Researcher: The target is the C-terminus of the fuselloviral protein SSV2p09, from Saccharolobus solfataricus.
Target sequence: MINEHYYEGLQDKYDLTLYVKAKDSYYPLVWIDITGSSWTEEQSKERYGESVYAILSAKVEVAIKHDVMGRVWFIHYNDTEDKLKCISALQILNLERQGKIKKDKFERDAKSEYYLIPVSMWKNLVELRVAIKGFYQSFKEYLTRVSGK
Starting minibinder: RKRRIRIEVNDGVSVEVDVDVEEFPPVLPSFLSSLFDNSDDPRVSRLYQVLYNLIVLLYDDDDDDELVFLFRDKDGGFWFKVTIEE

Modeller: All structures and binding effects here are computed, not measured, and may be mistaken.

Researcher: Could Gln49→Val with Leu67→Thr cost the binder some of its predicted grip?

Modeller: No, the modelled grip stays about the same. Val49, on the binder's second helix, keeps the target's Tyr77 and adds Leu84, while the smaller Thr67, on its third strand, loses the target's Tyr136. Gain and loss may cancel. The starting design remains the parent sequence.

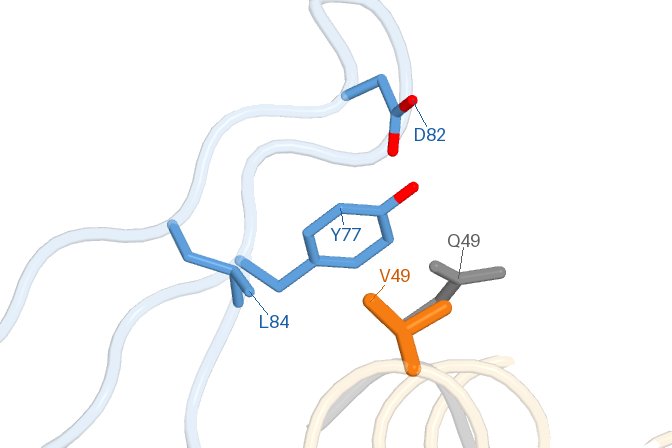
Gln49→Val near the target's Tyr77, Asp82 and Leu84, with the old side chain gray, the new one orange and target residues blue. The close-ups each come from a single predicted structure, whose polar contacts are dashed; the text goes by what most predictions agree on, which may be fewer bonds.

Researcher: Explain what Gln49→Tyr, Leu58→Gln, Glu66→Val and Lys74→Met do to binding.

Modeller: They are predicted to impair it. Tyr49 adds the target's Leu84, but polar Gln58 only grazes Ile132, where leucine nestled, and Val66 has no lasting contact. Uncharged Met74 gives up a salt bridge and backbone hydrogen bond to the target's Asp15. The third strand's backbone bonds to target Thr17 and Tyr19 also disappear, so several losses could contribute.

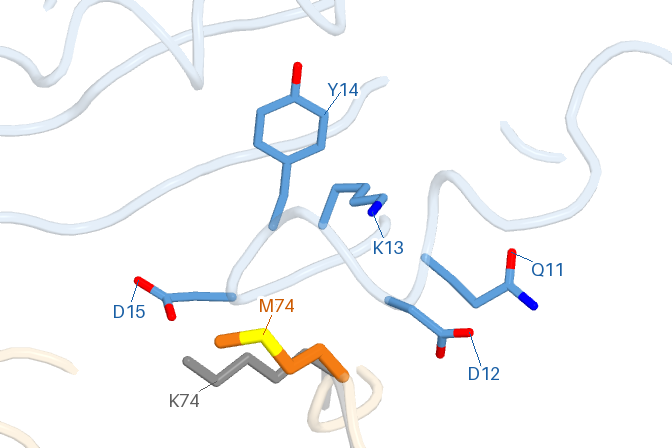
Lys74→Met beside the target's Gln11 to Asp15 stretch.

Researcher: Is the Val50→Ile, Leu70→Ile variant worse at binding than the parent sequence?

Modeller: Yes, it is predicted to be worse. Ile50 adds the target's Leu84 to Ile34 and Ile75. Ile70, however, loses target Tyr26 and moves its backbone bond from Tyr19 to Thr17, displacing binder Arg72. The strand seems to slide, though that need not be the cause.

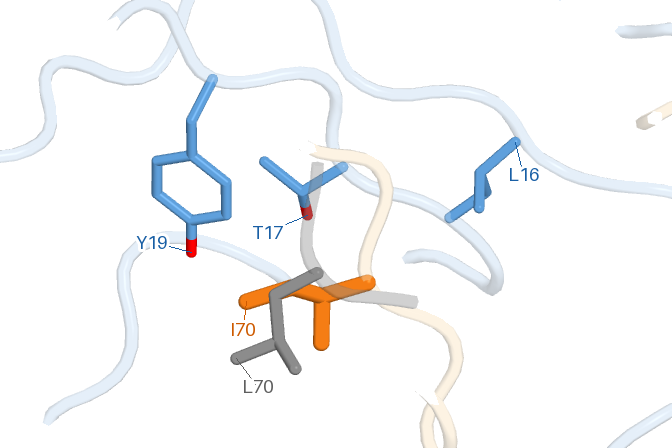
Leu70→Ile near the target's Leu16, Thr17 and Tyr19, with the old binder overlaid on the new pose.

Researcher: Does Leu70→Val with Phe71→Val reduce the binder's affinity?

Modeller: No, predicted affinity seems steady. The binder shifts, with Val70 also bonding to the target's Thr17, and the smaller Val71 keeping Leu16 but losing Leu18. New contacts from binder Asp65 to target Tyr136 may compensate. Sliding the strand is apparently not always costly.

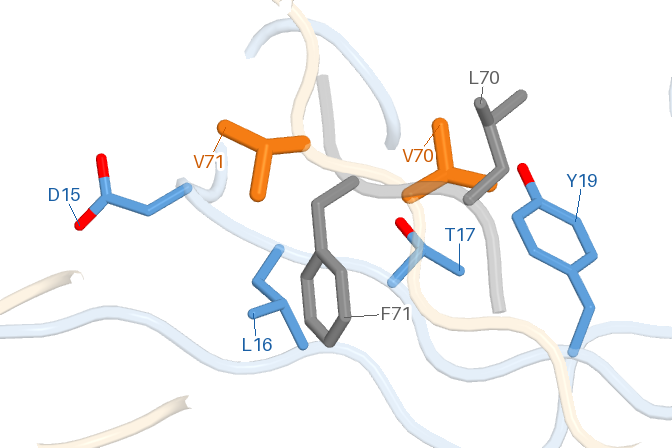
Leu70→Val and Phe71→Val by the target's Asp15, Leu16, Thr17 and Tyr19, with the old binder superimposed.

Researcher: Could Gln49→Ala with Phe71→Val loosen the grip?

Modeller: No, the computed grip is much as before. Ala49 still reaches the target's Tyr77, and Val71 again retains only Leu16. Neither position seems to need a large side chain here.

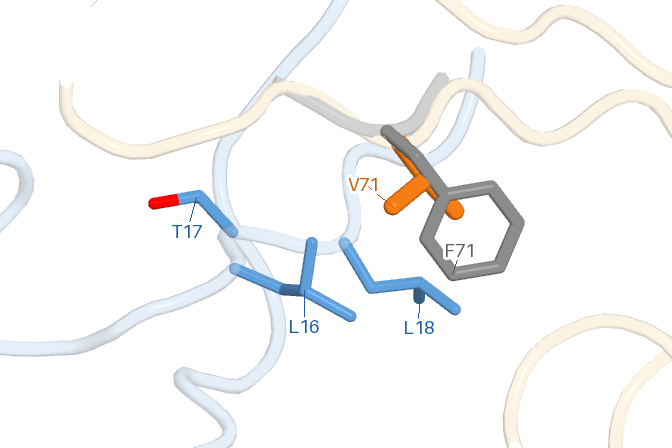
Phe71→Val beside the target's Leu16, Thr17 and Leu18.

Researcher: Explain how Arg46→Met and Gln49→Lys affect binding.

Modeller: They leave predicted binding essentially unchanged. Met46 forfeits the salt bridge to the target's Asp79 but extends its contacts to Ile34 and Thr35. Lys49 pairs with target Asp82, perhaps replacing the lost attraction. The parent sequence stays.

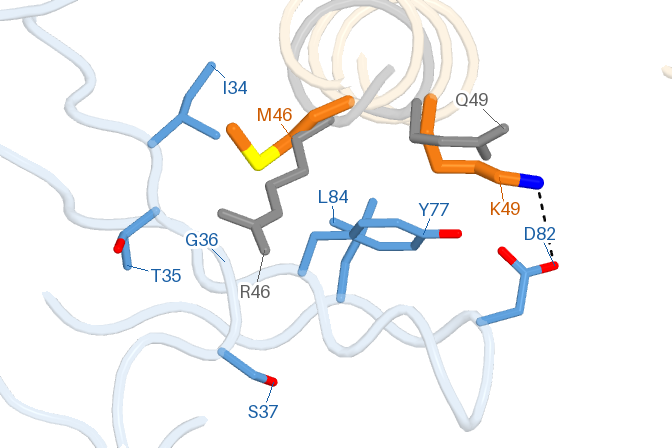
Arg46→Met and Gln49→Lys among target residues including Ile34, Thr35, Tyr77 and Asp82.

Researcher: Is the variant with Val50→Gly, Phe69→Leu, Leu70→Val and Arg72→Leu a poorer binder than the parent sequence?

Modeller: No, it is predicted to be roughly equivalent. Gly50 loses the target's Ile34 and Ile75, and Leu69 moves from Leu18 to Val20 as the binder repositions. Val70 and Leu72 preserve their backbone bonds to target Tyr19 and Thr17. Such bonds need no particular side chain, which may explain the strand's tolerance.

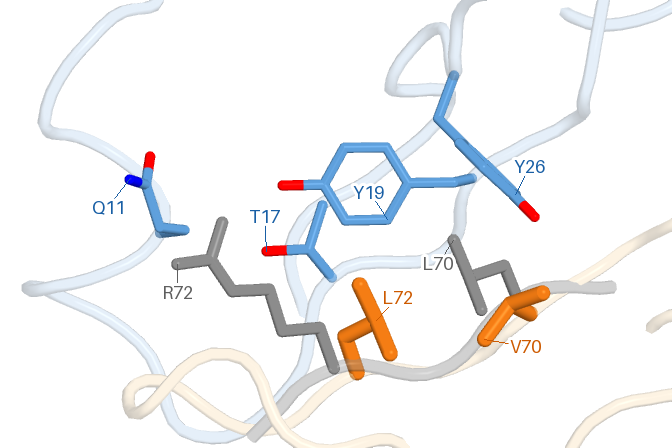
Arg72→Leu and Leu70→Val near the target's Gln11, Thr17, Tyr19 and Tyr26.

Researcher: Do Leu47→Lys and Asp61→Ile reduce affinity?

Modeller: No, predicted affinity seems to increase, and this becomes the parent sequence. Lys47, on the helix, trades the target's Leu16 for Ile34. In the following loop, Asp61 only brushed target Arg129 and Lys133, whereas Ile61 rests against Ile132 and Lys133. A hydrophobic side chain plausibly suits that spot, since even lysine has a greasy stem. Binder Asp62 also gains the target's Tyr136 and Lys140. Neither mutation can be credited alone.

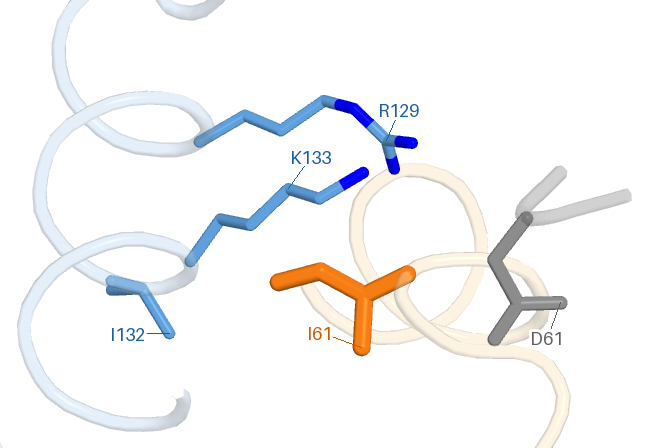
Asp61→Ile beside the target's Arg129, Ile132 and Lys133.

Researcher: Could Leu70→Val with Lys81→Arg cost the new parent sequence some grip?

Modeller: Yes, the modelled grip loosens. Val70 keeps its backbone bond to the target's Tyr19 but no longer reaches Ile2, while Arg81, on the fourth strand, gains a hydrogen bond to Tyr26. Binder Asp64 loses its links to target Tyr136 and Lys140, which may matter more than either local change.

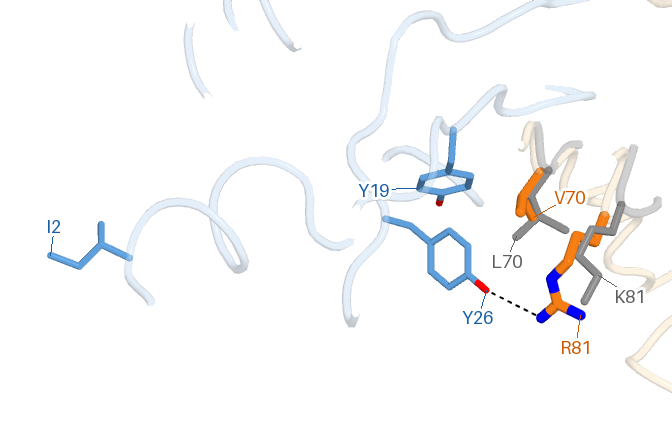
Leu70→Val and Lys81→Arg near the target's Ile2, Tyr19 and Tyr26.

Researcher: Explain the effect of Leu57→Gln, Phe71→Val, Arg72→Pro and Asp73→Ala.

Modeller: They impair predicted binding. Polar Gln57 keeps a hydrogen bond to the target's Arg129 but loses leucine's packing against it and Leu125. Val71 swaps target Leu18 for Leu16, and Ala73 makes no lasting contact. Pro72 loses the salt bridge to target Glu4 and the backbone bond to Thr17. Proline has no amide hydrogen to donate, so it probably suits this strand poorly.

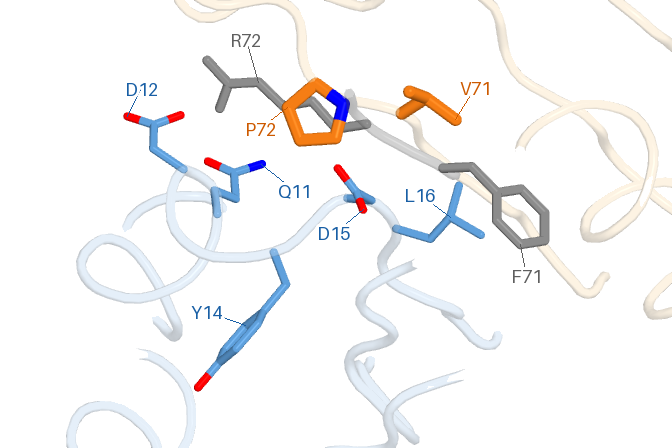
Arg72→Pro and Phe71→Val near the target's Gln11, Asp12, Tyr14, Asp15 and Leu16, with the old binder overlaid.

Researcher: Does the Pro42→Ala, Arg46→Ile variant bind worse than the parent sequence?

Modeller: No, the prediction is about equal. Pro42 hardly met the target, and Ala42 has no stable contact. Ile46 keeps the target's Tyr77 but loses Gly36 and Asp79. As with methionine there, the salt bridge looks dispensable, perhaps because water competes for such charges.

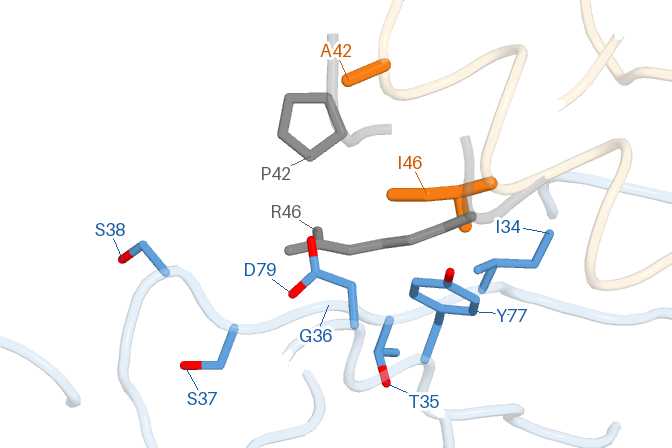
Arg46→Ile and Pro42→Ala near target residues including Gly36, Tyr77 and Asp79.

Researcher: Do Gln49→Lys, Val50→Gly, Arg72→Leu and Asp73→Ala lower affinity?

Modeller: Yes, computed affinity seems to decrease. Lys49 stays by the target's Tyr77 and Ala73 gains Leu16, but Gly50 loses Ile75 and most contact with Ile34, and Leu72 cannot pair with Glu4. The binder's loop also loses bonds to target Tyr136 and Lys140. Gly50 and Leu72 were tolerated earlier, so their cost may depend on context.

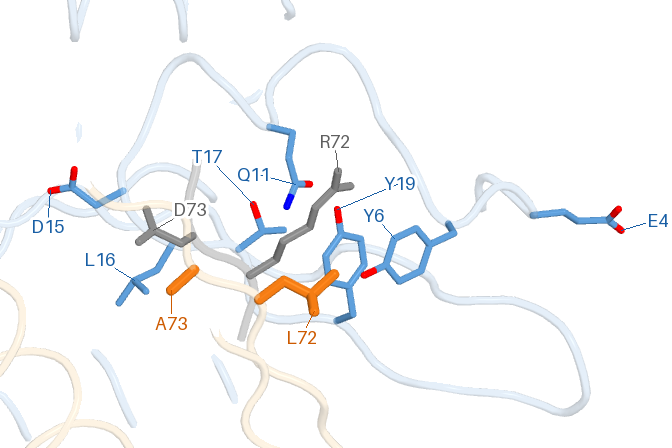
Arg72→Leu and Asp73→Ala near target residues including Glu4, Leu16, Thr17 and Tyr19.

Researcher: Could Ile61→His with Phe69→Ile weaken the hold?

Modeller: Yes, the predicted hold slackens. The more polar His61 keeps the target's Lys133 but loses Ile132. Ile69 only skims target Leu18, whereas phenylalanine lay against both Leu18 and Val20. Either loss of hydrophobic contact could be responsible.

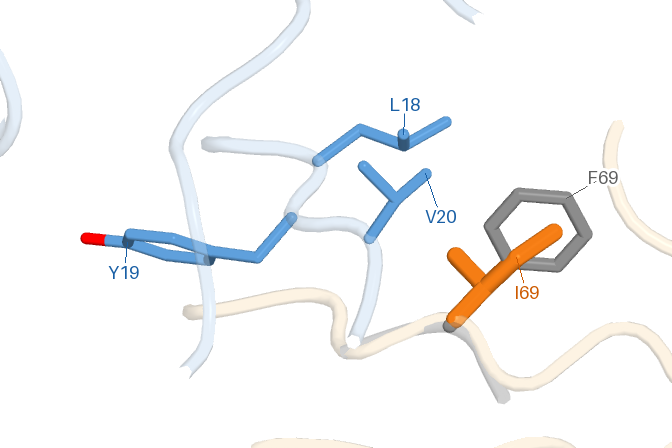
Phe69→Ile beside the target's Leu18, Tyr19 and Val20.

Researcher: Explain what Pro29→Ala, Asp63→Ser, Val68→Ile and Lys81→Arg do to binding.

Modeller: They are predicted to enhance it, giving a new parent sequence. Ser63, in the loop, meets the target's Tyr136, where aspartate had no lasting contact. The strand slides, so Ile68 bonds to the backbone of target Tyr19 instead of Lys21 and leans on Tyr26. Ala29 and Arg81 make no consistent contact. Binder Leu51, Leu54 and Leu58 gain target Ile34, Ile75 and Arg129, respectively, so a better-seated helix may outweigh Asp62's lost contacts. No single mutation is isolated.

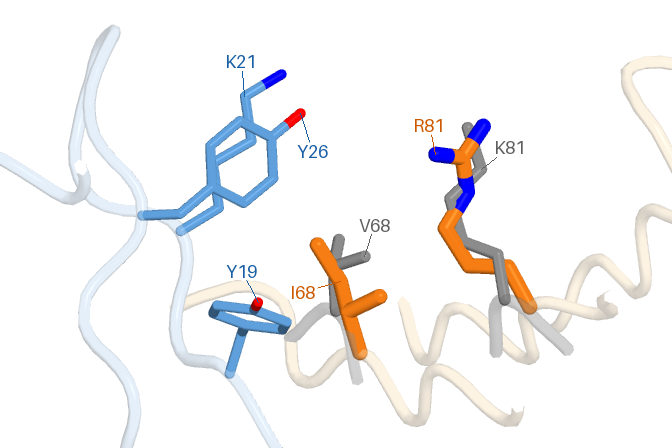
Val68→Ile and Lys81→Arg near the target's Tyr19, Lys21 and Tyr26, with the old binder superimposed.

Researcher: Is the Gln49→Lys, Leu70→Val variant worse than this parent sequence?

Modeller: No, its predicted binding is comparable. Val70 reproduces leucine's contacts with the target's Thr17 and Tyr19. Lys49 adds a salt bridge to target Asp82, without evident benefit.

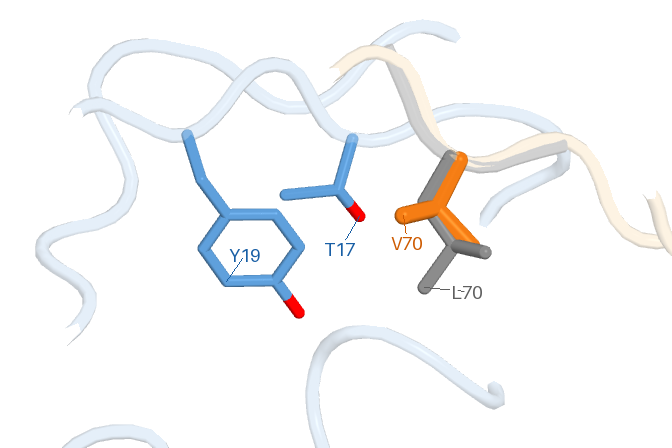
Leu70→Val beside the target's Thr17 and Tyr19.

Researcher: Do Glu66→Asn and Phe71→Met reduce affinity?

Modeller: Yes, predicted affinity falls sharply. Asn66 loses glutamate's backbone bond and packing with the target's Lys21, and Met71 moves from Asp15 and Leu16 to Leu18. The binder shifts, and its helix loses contacts with target Ile34 and Ile75. Disturbing both ends of the strand may unseat the wider interface.

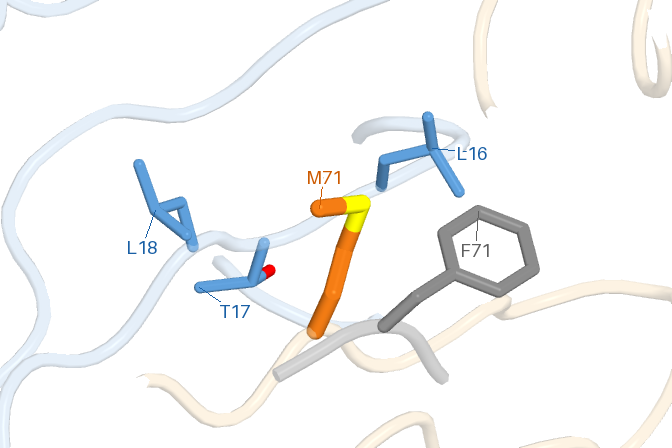
Phe71→Met near the target's Leu16, Thr17 and Leu18, with the old binder overlaid.

Researcher: Which design is best overall, and what does this target want?

Modeller: The best carries Pro29→Ala, Leu47→Lys, Asp61→Ile, Asp63→Ser, Val68→Ile and Lys81→Arg. It is predicted to bind far better than the start, with a confidently modelled interface.
Final sequence: RKRRIRIEVNDGVSVEVDVDVEEFPPVLASFLSSLFDNSDDPRVSRKYQVLYNLIVLLYDIDSDDELIFLFRDKDGGFWFRVTIEE

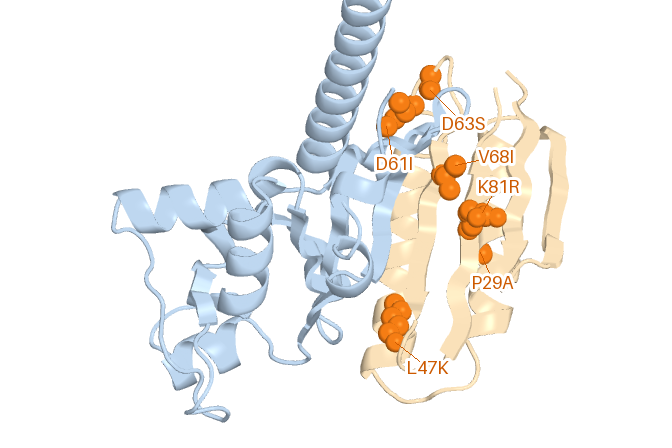
The final complex, with the target pale blue, the binder pale orange and side chains that differ from the start as orange spheres.

The predictions favor hydrophobic side chains at binder helix positions 50, 51, 54, 57 and 58, facing the target's Leu16, Ile32, Ile34, Ile75, Leu125 and Ile132. In the loop, they favor isoleucine at 61 against target Arg129 and Lys133, serine at 63 by Tyr136, and aspartates at 60 and 65 opposite Arg129 and Lys140.

They also favor backbone pairing from binder positions 66, 68, 70 and 72 to the target's Lys21, Tyr19, Thr17 and Asp15, with glutamate at 66 and hydrophobic side chains from 68 to 71. Binder positions 46 and 49 look permissive, and their salt bridges bring no clear gain.

They argue against polar replacements at binder positions 57, 58 and 61, proline at 72, and especially Asn66 with Met71. Because every variant combines mutations, these preferences remain inferences.